# A helical minibinder against a Sphingobium STAS/SEC14 domain-containing protein

A valine offers its branched, nonpolar side chain from a loop of the target, a STAS/SEC14 domain-containing protein from Sphingobium. Together with a nearby tyrosine and neighboring helices, it forms the site for a 92-residue minibinder. All structures and binding outcomes described here are computed, not measured.

Target sequence: MAKFKVTYDAMNKLLELKLEGYWSMDDFRDYEAEMTAKHVQIIKQTRYYRVLSDARDFAVQSKEVGQAFESLFDPRRGEDFGRFAILVSSALNAIQAKHVSPHANVAVFTNEKEARTWLLEKGSLPG

Starting binder sequence: HSKGVKIEDLLKLLDVIRVAIKALVKDPPPENQKRASDAVDKFIRTVEEKKAKVDLEFVKKMLVKFLYLPDGPSKEDWKEFKEEFVKRSKKL

A model of the two together, with the target as the first chain:
């Protein structure tokens, strides 16, 4: 069963993710590998890109998976990206999402149109 | 009669959250996910709709901490949390 789906919209420089369910660490490792592969391919064409992560069907994750997401978003890893929107359906999921991603260029939304507007806002790509 | 929400009513909603979090960390099936989500949504909605003067960011931070405990918040953890919640609310 697919735990995530990744689609890149080159016209808008927008990486769209759909995350679903309750993950094992193997699920997270598969996700990380796919994101790395997509990142490598996208940066051949553009320095920065946007991310929409649709997490409305994503469960509140375990400590291990949550901490893995925290590490992935850690700015000390030296990875830069454009705006990153996380779309959630509950306050508890929003709370976990904000905890793992306390970056200024990462934002949590409950409304998809607001998320997409913010992602495509004029001047939203760094530099 | 209070005009909005009493602190005691908020503490009761927090106690529902404790039970839901303990269930969720032990067994995270979809039903326990919804139970925890609904309890937290009700607390947040009540605070926002009644414009309760509480430290909501403190609550959010502590909920994440409790989610990471293998057995969830103990009675002692929860007592300390509630006491600090009340203390912070009085400063607002």
């Amino acid at each position: 069963m697919a735990k995530f789906k990744v689609t890149y919209d080159a016209m808008n420089k927008l990486l769209e993710l759909k995350l679903e369910g309750y993950w094992s660490m193997d699920d997270f490792r598969d996700y990380e590998a796919e994101m790395t592969a997509k990142h490598v391919q996208i940066i051949k064409q553009t320095r920065y890109y946007r991310v929409l992560s649709d997490a409305r069907d994503f469960a509140v994750q375990s400590k291990e998976v949550g901490q893995a997401f925290e590490s992935l978003f850690d700015p000390r890893r030296g990875e830069d990206f454009g705006r990153f929107a996380i779309l959630v359906s509950s306050a508890l999921n929003a709370i976990q999402a904000k905890h793992v991603s306390p970056h200024a260029n990462v934002a949590v939304f409950t409304n998809e149109k607001e998320a997409r507007t913010w992602l495509l806002e004029k001047g939203s790509l760094p530099g | 009669h209070s005009k909005g929400v009493k602190i005691e009513d908020l503490l009761k909603l927090l106690d529902v959250i404790r039970v839901a979090i303990k269930a969720l960390v032990k067994d995270p099936p979809p039903e326990n996910q919804k139970r925890a989500s609904d309890a937290v949504d009700k607390f947040i909605r009540t605070v926002e709709e009644k414009k309760a003067k509480v430290d909501l960011e403190f609550v959010k931070k502590m909920l994440v901490k409790f989610l990471y405990l293998p057995d969830g918040p103990s009675k002692e953890d929860w007592k300390e949390f509630k006491e600090e919640f009340v203390k912070r609310s009085k400063k607002l």

The binder's Leu24 (helix 1) and Leu67 (helix 3) rest against target Val60, while its loop residue Pro28 meets target Tyr22. Helix 2 runs past target Ala59, Val60 and Ser90 to Leu92. Helix 3 also reaches target Lys63, Glu70, Ile95 and His99.

All mutations are in the binder. Each variant is built on and compared with the current lead, the best design up to that point.

## Variant 1

Ser37Thr and Ile44Val in helix 2, with Asp71Glu in a loop, greatly improve predicted binding. Ser37 only grazes target Ser90, Leu92 and Asn93, whereas Thr37 settles against Ser90, plausibly helped by its extra methyl group. The smaller Val44 retains the contact with target Ala91, and position 71 has no lasting contact either way. Binder Tyr68 loses its hydrogen bond to target Glu70.

Closer packing at position 37 is a reasonable explanation, though no mutation is tested alone. All three carry forward in the new lead.

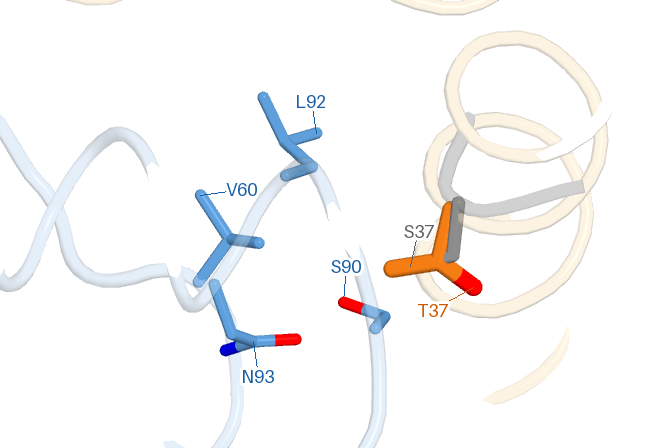
Ser37Thr near target Val60, Ser90, Leu92 and Asn93, with the old side chain gray, the new one orange and target residues blue. In every panel, a dashed line is a polar contact in that particular model; the text follows the consensus of the predictions, so the two can differ.

## Variant 2

With Leu24Met in helix 1 and Lys60Met and Leu67Gln in helix 3, computed binding goes down sharply. No reliable bound arrangement emerges, so explanations must come from the lead's contacts. Methionine removes the charge of binder Lys60, which lies against target Ile95 and near the like-charged target Lys98. Any relief may be outweighed at target Val60, where both leucines give way, one to a flexible chain and one to a polar amide.

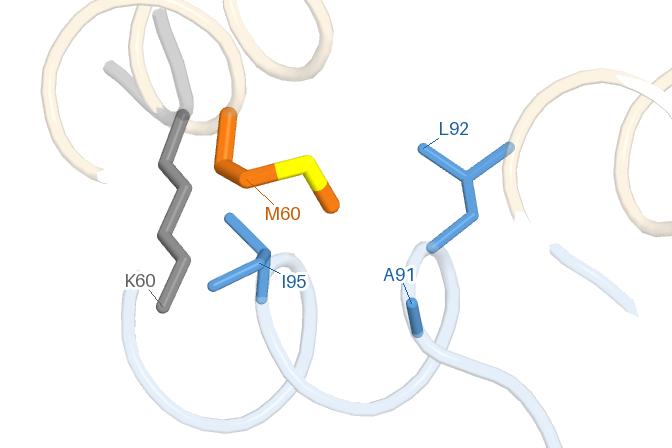
Lys60Met beside target Ala91, Leu92 and Ile95.

## Variant 3

Gln33Ser, Val64Asn and Tyr68His are expected to hurt binding badly, and the binder's placement becomes uncertain. In the lead, Gln33 of helix 2 lies against target Ala59 and Val60 and hydrogen-bonds to the Val60 backbone, a reach serine probably lacks. In helix 3, asparagine makes Val64's contact with target Ile95 and His99 polar, while histidine offers target Lys63 a smaller ring.

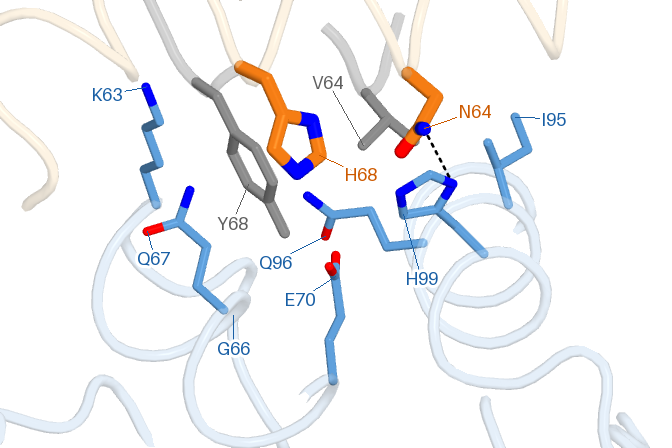
Tyr68His and Val64Asn with target Lys63, Gln67, Ile95, Gln96 and His99.

## Variant 4

Predicted binding is greatly reduced by Asp41Tyr, Lys60Asn and Val64Tyr, and the complex cannot be modelled with confidence. Asp41 in helix 2 sits against target Ser90 and hydrogen-bonds to the backbone of Ala91. A small carboxylate suits the exposed backbone NH groups at the start of a helix, and tyrosine is unlikely to copy that geometry. Near target Ile95, asparagine lacks lysine's long hydrocarbon stem, and Tyr64 may be too bulky.

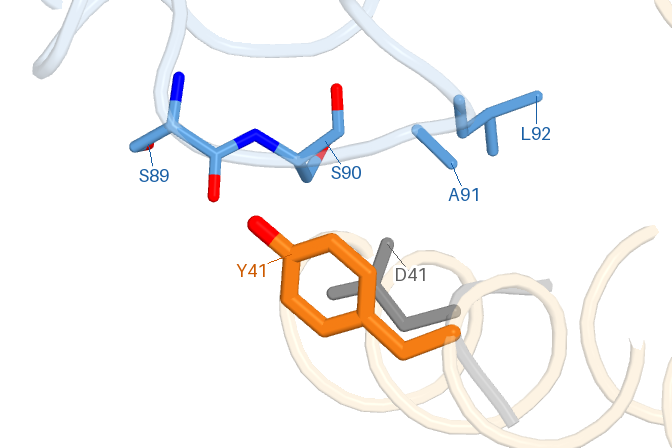
Asp41Tyr laid onto the lead's pose, near target Ser89, Ser90, Ala91 and Leu92.

## Variant 5

The combination of Pro28Val, Val40Ser and Tyr68His is computed to be highly unfavorable. It yields no dependable docking. Proline presents a rigid ring to target Tyr22, and valine may loosen that binder loop. Serine takes away nonpolar surface that Val40, in helix 2, lays against target Ala91 and Leu92. His68 recurs, again with other mutations, so its own effect remains unknown.

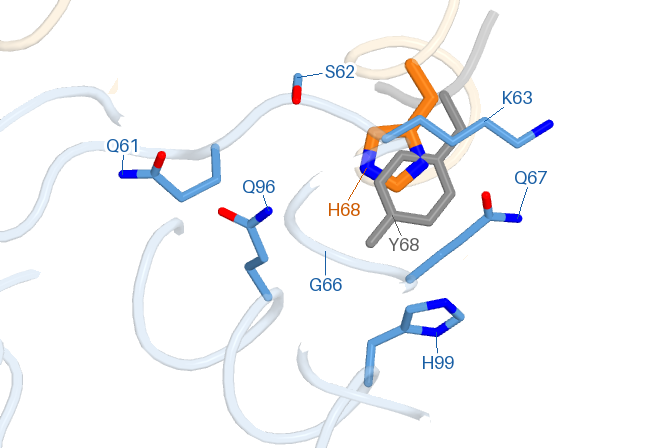
Tyr68His near target Lys63, Gly66, Gln67, Gln96 and His99.

## Variant 6

Leu24Val, Asp41Glu and Val44Met send computed binding far down. Here the new contacts can be examined. The shorter Val24 no longer holds target Val60. Glu41 keeps the hydrogen bond to the target Ala91 backbone but leaves Ser90. Met44 only brushes target Ala91 and Ile95, and binder Val40 also loses Ala91.

Binder Tyr68 regains its hydrogen bond to target Glu70, which evidently cannot compensate. The pattern suggests that close packing matters more here than that bond.

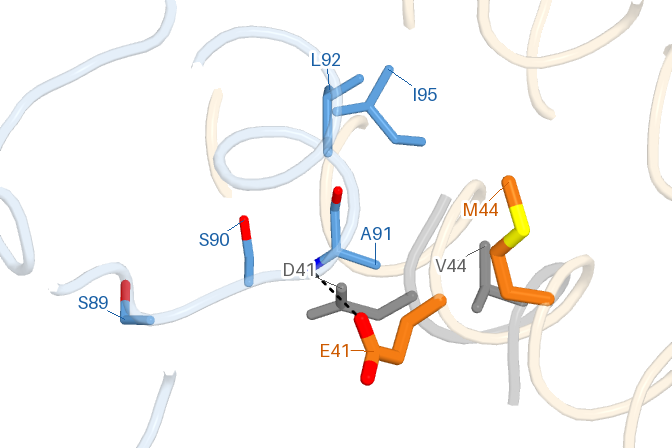
Asp41Glu and Val44Met beside target Ser90, Ala91, Leu92 and Ile95.

## Variant 7

Leu24Asp, Gln33Lys and Asp41Glu together reduce predicted binding severely, leaving the binder without a credible position. Aspartate would bring a charge against nonpolar target Val60, where shedding water is costly. Lysine can donate hydrogen bonds but, unlike glutamine, cannot accept them, which may matter at the Val60 backbone. Glutamate again lengthens the side chain facing target Ser90 and Ala91.

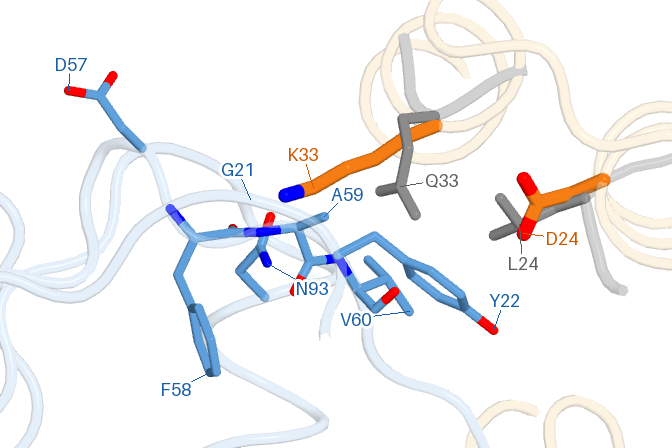
Gln33Lys and Leu24Asp superimposed on the lead's pose, near target Tyr22, Ala59, Val60 and Asn93.

## Variant 8

With Pro29Ile and Leu92Ala in binder loops and Met62Gln in helix 3, predicted binding is improved. None of these positions touches the target consistently, before or after, so their contacts do not explain the gain. An indirect effect on the binder's shape is possible. This variant becomes the current lead, with all three mutations retained.

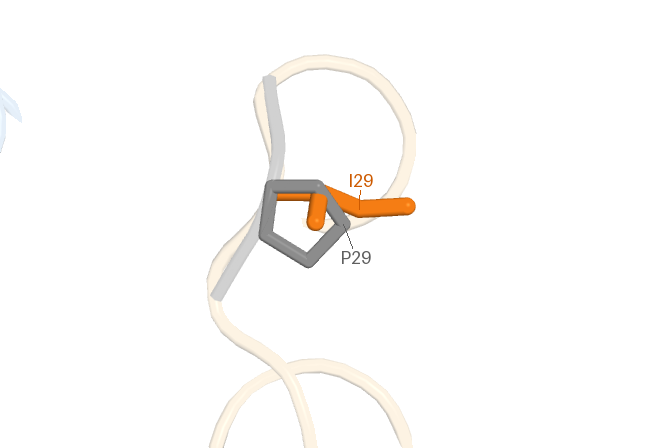
Pro29Ile, with no target residue close enough to be drawn.

## Variant 9

Computed binding drops steeply with Leu24Ala, Leu63Ile and Leu67Gly. No trustworthy complex results. Alanine and glycine strip away most of the leucine surface that covers target Val60, and glycine also tends to destabilize helices. Leu63, in helix 3, only skims target Ile95, so its rearrangement to isoleucine is harder to interpret.

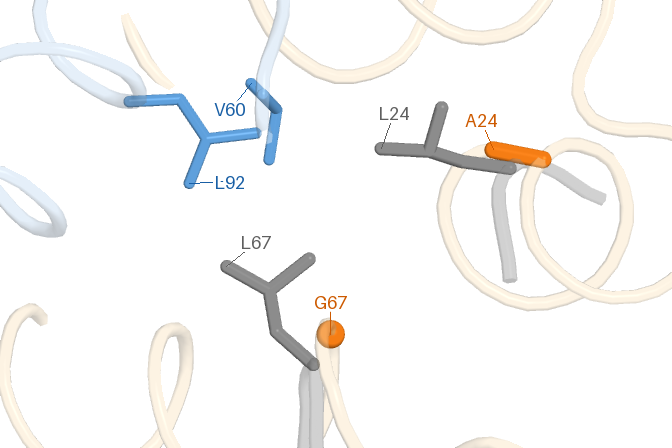
Leu67Gly and Leu24Ala placed on the lead's pose, beside target Val60 and Leu92.

## Variant 10

Pro28Leu, Leu63Asp and Leu67Arg are computed to be strongly unfavorable, with the binding mode left unresolved. Aspartate and arginine introduce charges where leucines meet target Ile95 and Val60, neither of which can pair with a charge through its side chain. Leu28 remains nonpolar but lacks the ring that proline sets against target Tyr22.

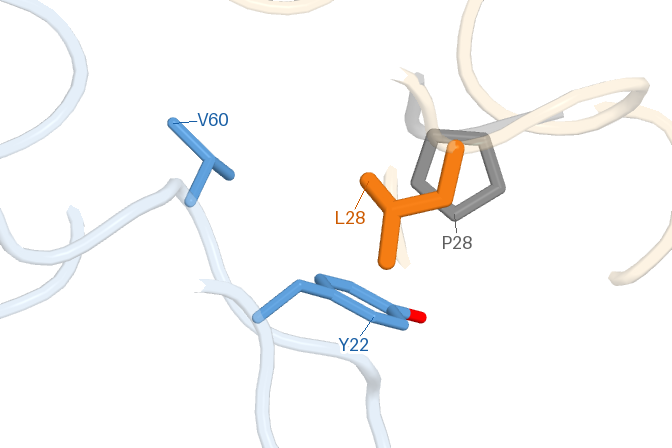
Pro28Leu overlaid on the lead's pose, with target Tyr22 and Val60.

## Variant 11

Gln33Lys, Leu67Gln and Tyr68Arg are expected to hurt binding considerably. The model finds no convincing placement. In the current lead, Tyr68 lies along target Lys63 and hydrogen-bonds to target Gln96. Arginine would put a positive charge near that lysine, possibly causing repulsion. The other mutations alter both the backbone hydrogen bond and the nonpolar packing at target Val60.

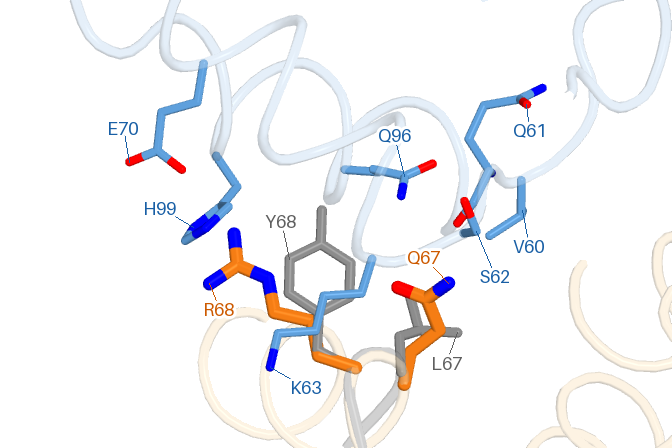
Tyr68Arg and Leu67Gln laid onto the lead's pose, near target Val60, Lys63, Glu70, Gln96 and His99.

## Variant 12

Predicted binding is much reduced with Leu24Ile, Ala36Phe and Tyr68Trp, and the docking is again uncertain. Ala36, in helix 2, is just within reach of target Leu92, but that need not mean there is room for a phenyl ring. Isoleucine branches closer to the backbone than leucine and may fit target Val60 less well. Tryptophan enlarges the ring beside target Lys63 and lacks tyrosine's hydroxyl for bonding to Gln96.

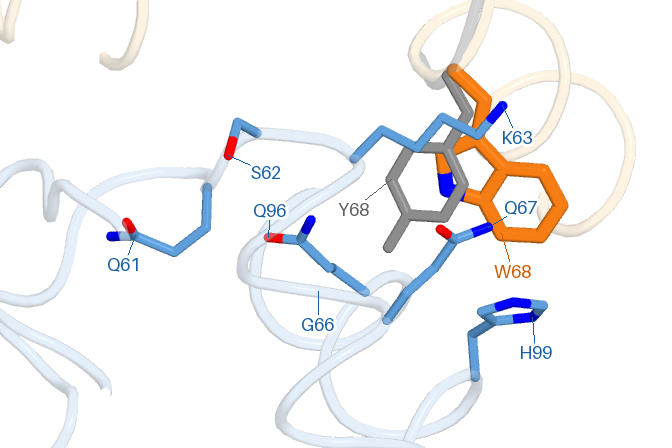
Tyr68Trp set on the lead's pose, among target Lys63, Gln67, Gln96 and His99.

## Variant 13

Gln33Ile, Thr37Met and Asp41Ile, all in helix 2, make computed binding fall a long way. No well-defined complex is obtained. Isoleucine side chains cannot make the hydrogen bonds that Gln33 and Asp41 form with the target backbone at Val60 and Ala91, and methionine may crowd target Ser90. This face of the binder seems to need polar groups as well as packing.

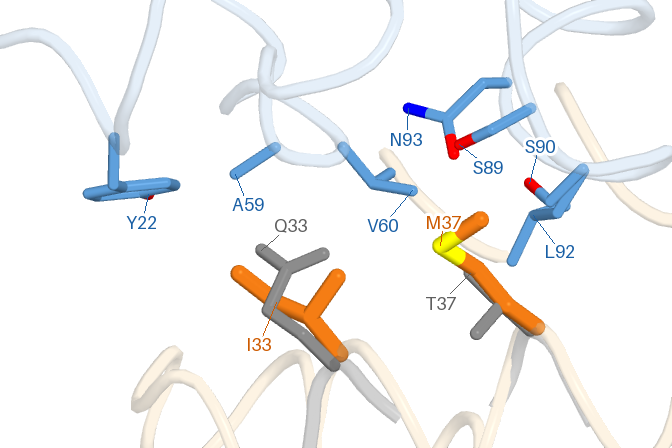
Thr37Met and Gln33Ile superimposed on the lead's pose, near target Ala59, Val60, Ser90 and Leu92.

## Variant 14

The mutations Val40Ile, Val44Ala and Leu63Gln are computed to be very unfavorable. The binder's position cannot be assigned with confidence. Both valines rest on target Ala91, with Val40 also meeting Leu92, so enlarging one and shrinking the other may spoil the fit. Glutamine adds polarity near target Ile95 and could also disturb the binder's own packing.

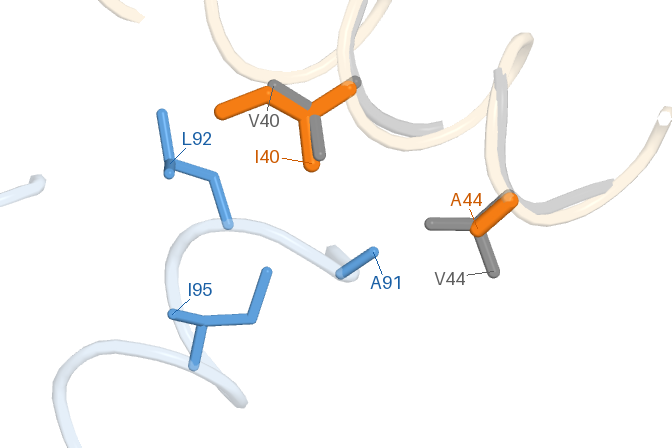
Val40Ile and Val44Ala on the lead's pose, beside target Ala91, Leu92 and Ile95.

## Variant 15

Thr37Phe, Leu63Asn and Leu67His bring a large reduction in predicted binding, with no dependable bound structure. Phenylalanine may overfill the space threonine occupies against target Ser90. Asparagine and histidine offer polar groups to target Ile95 and Val60, whose side chains cannot hydrogen-bond with them.

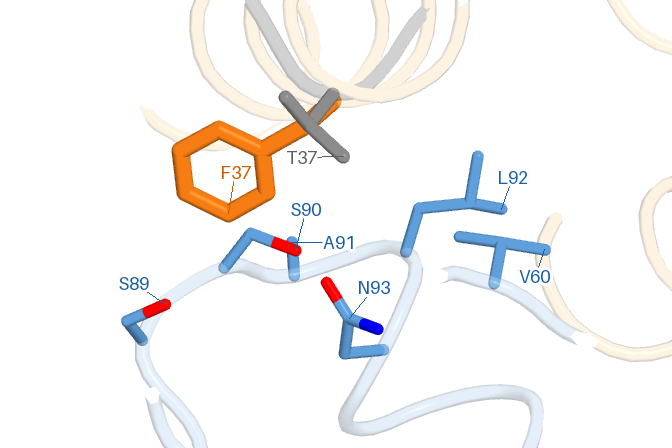
Thr37Phe overlaid on the lead's pose, near target Ser89, Ser90, Leu92 and Asn93.

## Variant 16

With Leu24Phe, Pro28His and Leu67Tyr, computed binding goes down heavily and the placement is unreliable. Flat aromatic rings replace the branched leucines around target Val60, while histidine replaces the proline against target Tyr22. The result suggests that shape matters at this patch and that more surface alone is insufficient.

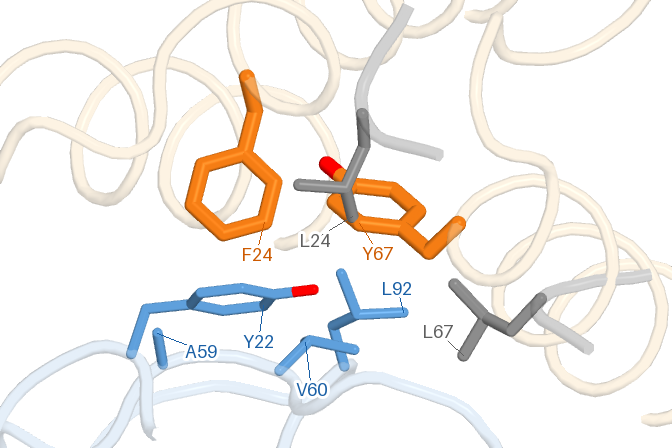
Leu24Phe and Leu67Tyr with target Tyr22, Ala59, Val60 and Leu92.

## What the predictions favor

Variant 8 is the best design overall, carrying Pro29Ile, Ser37Thr, Ile44Val, Met62Gln, Asp71Glu and Leu92Ala. Its predicted binding is far better than that of the starting design, and its interface is modelled with confidence.

Final binder sequence: HSKGVKIEDLLKLLDVIRVAIKALVKDPIPENQKRATDAVDKFVRTVEEKKAKVDLEFVKKQLVKFLYLPEGPSKEDWKEFKEEFVKRSKKA

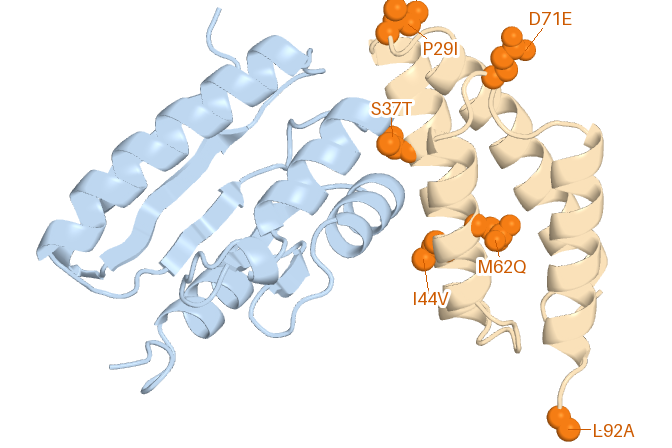
The final complex, with the target pale blue, the binder pale orange and side chains that differ from the start shown as orange spheres.

Because mutations always come in groups, preferences at single positions are inferences. The predictions favor leucines at binder positions 24 and 67 against target Val60, and proline at 28 against target Tyr22. Along helix 2, they favor Gln33 and Asp41 as hydrogen-bond partners for the target backbone at Val60 and Ala91, a compact threonine at 37 against target Ser90, and valines at 40 and 44 over the target's Ala91 and Leu92 patch. In helix 3, they favor Lys60 and Val64 against target Ile95, with Val64 also meeting His99, and Tyr68 between target Lys63 and Gln96.

The changes to avoid, on these predictions, are polar, charged, shortened or aromatic replacements for the leucines around target Val60, bulky side chains at binder positions 36, 37 and 41, polar groups at 40, 63 and 64, and loss of the hydrogen bonds to the target backbone.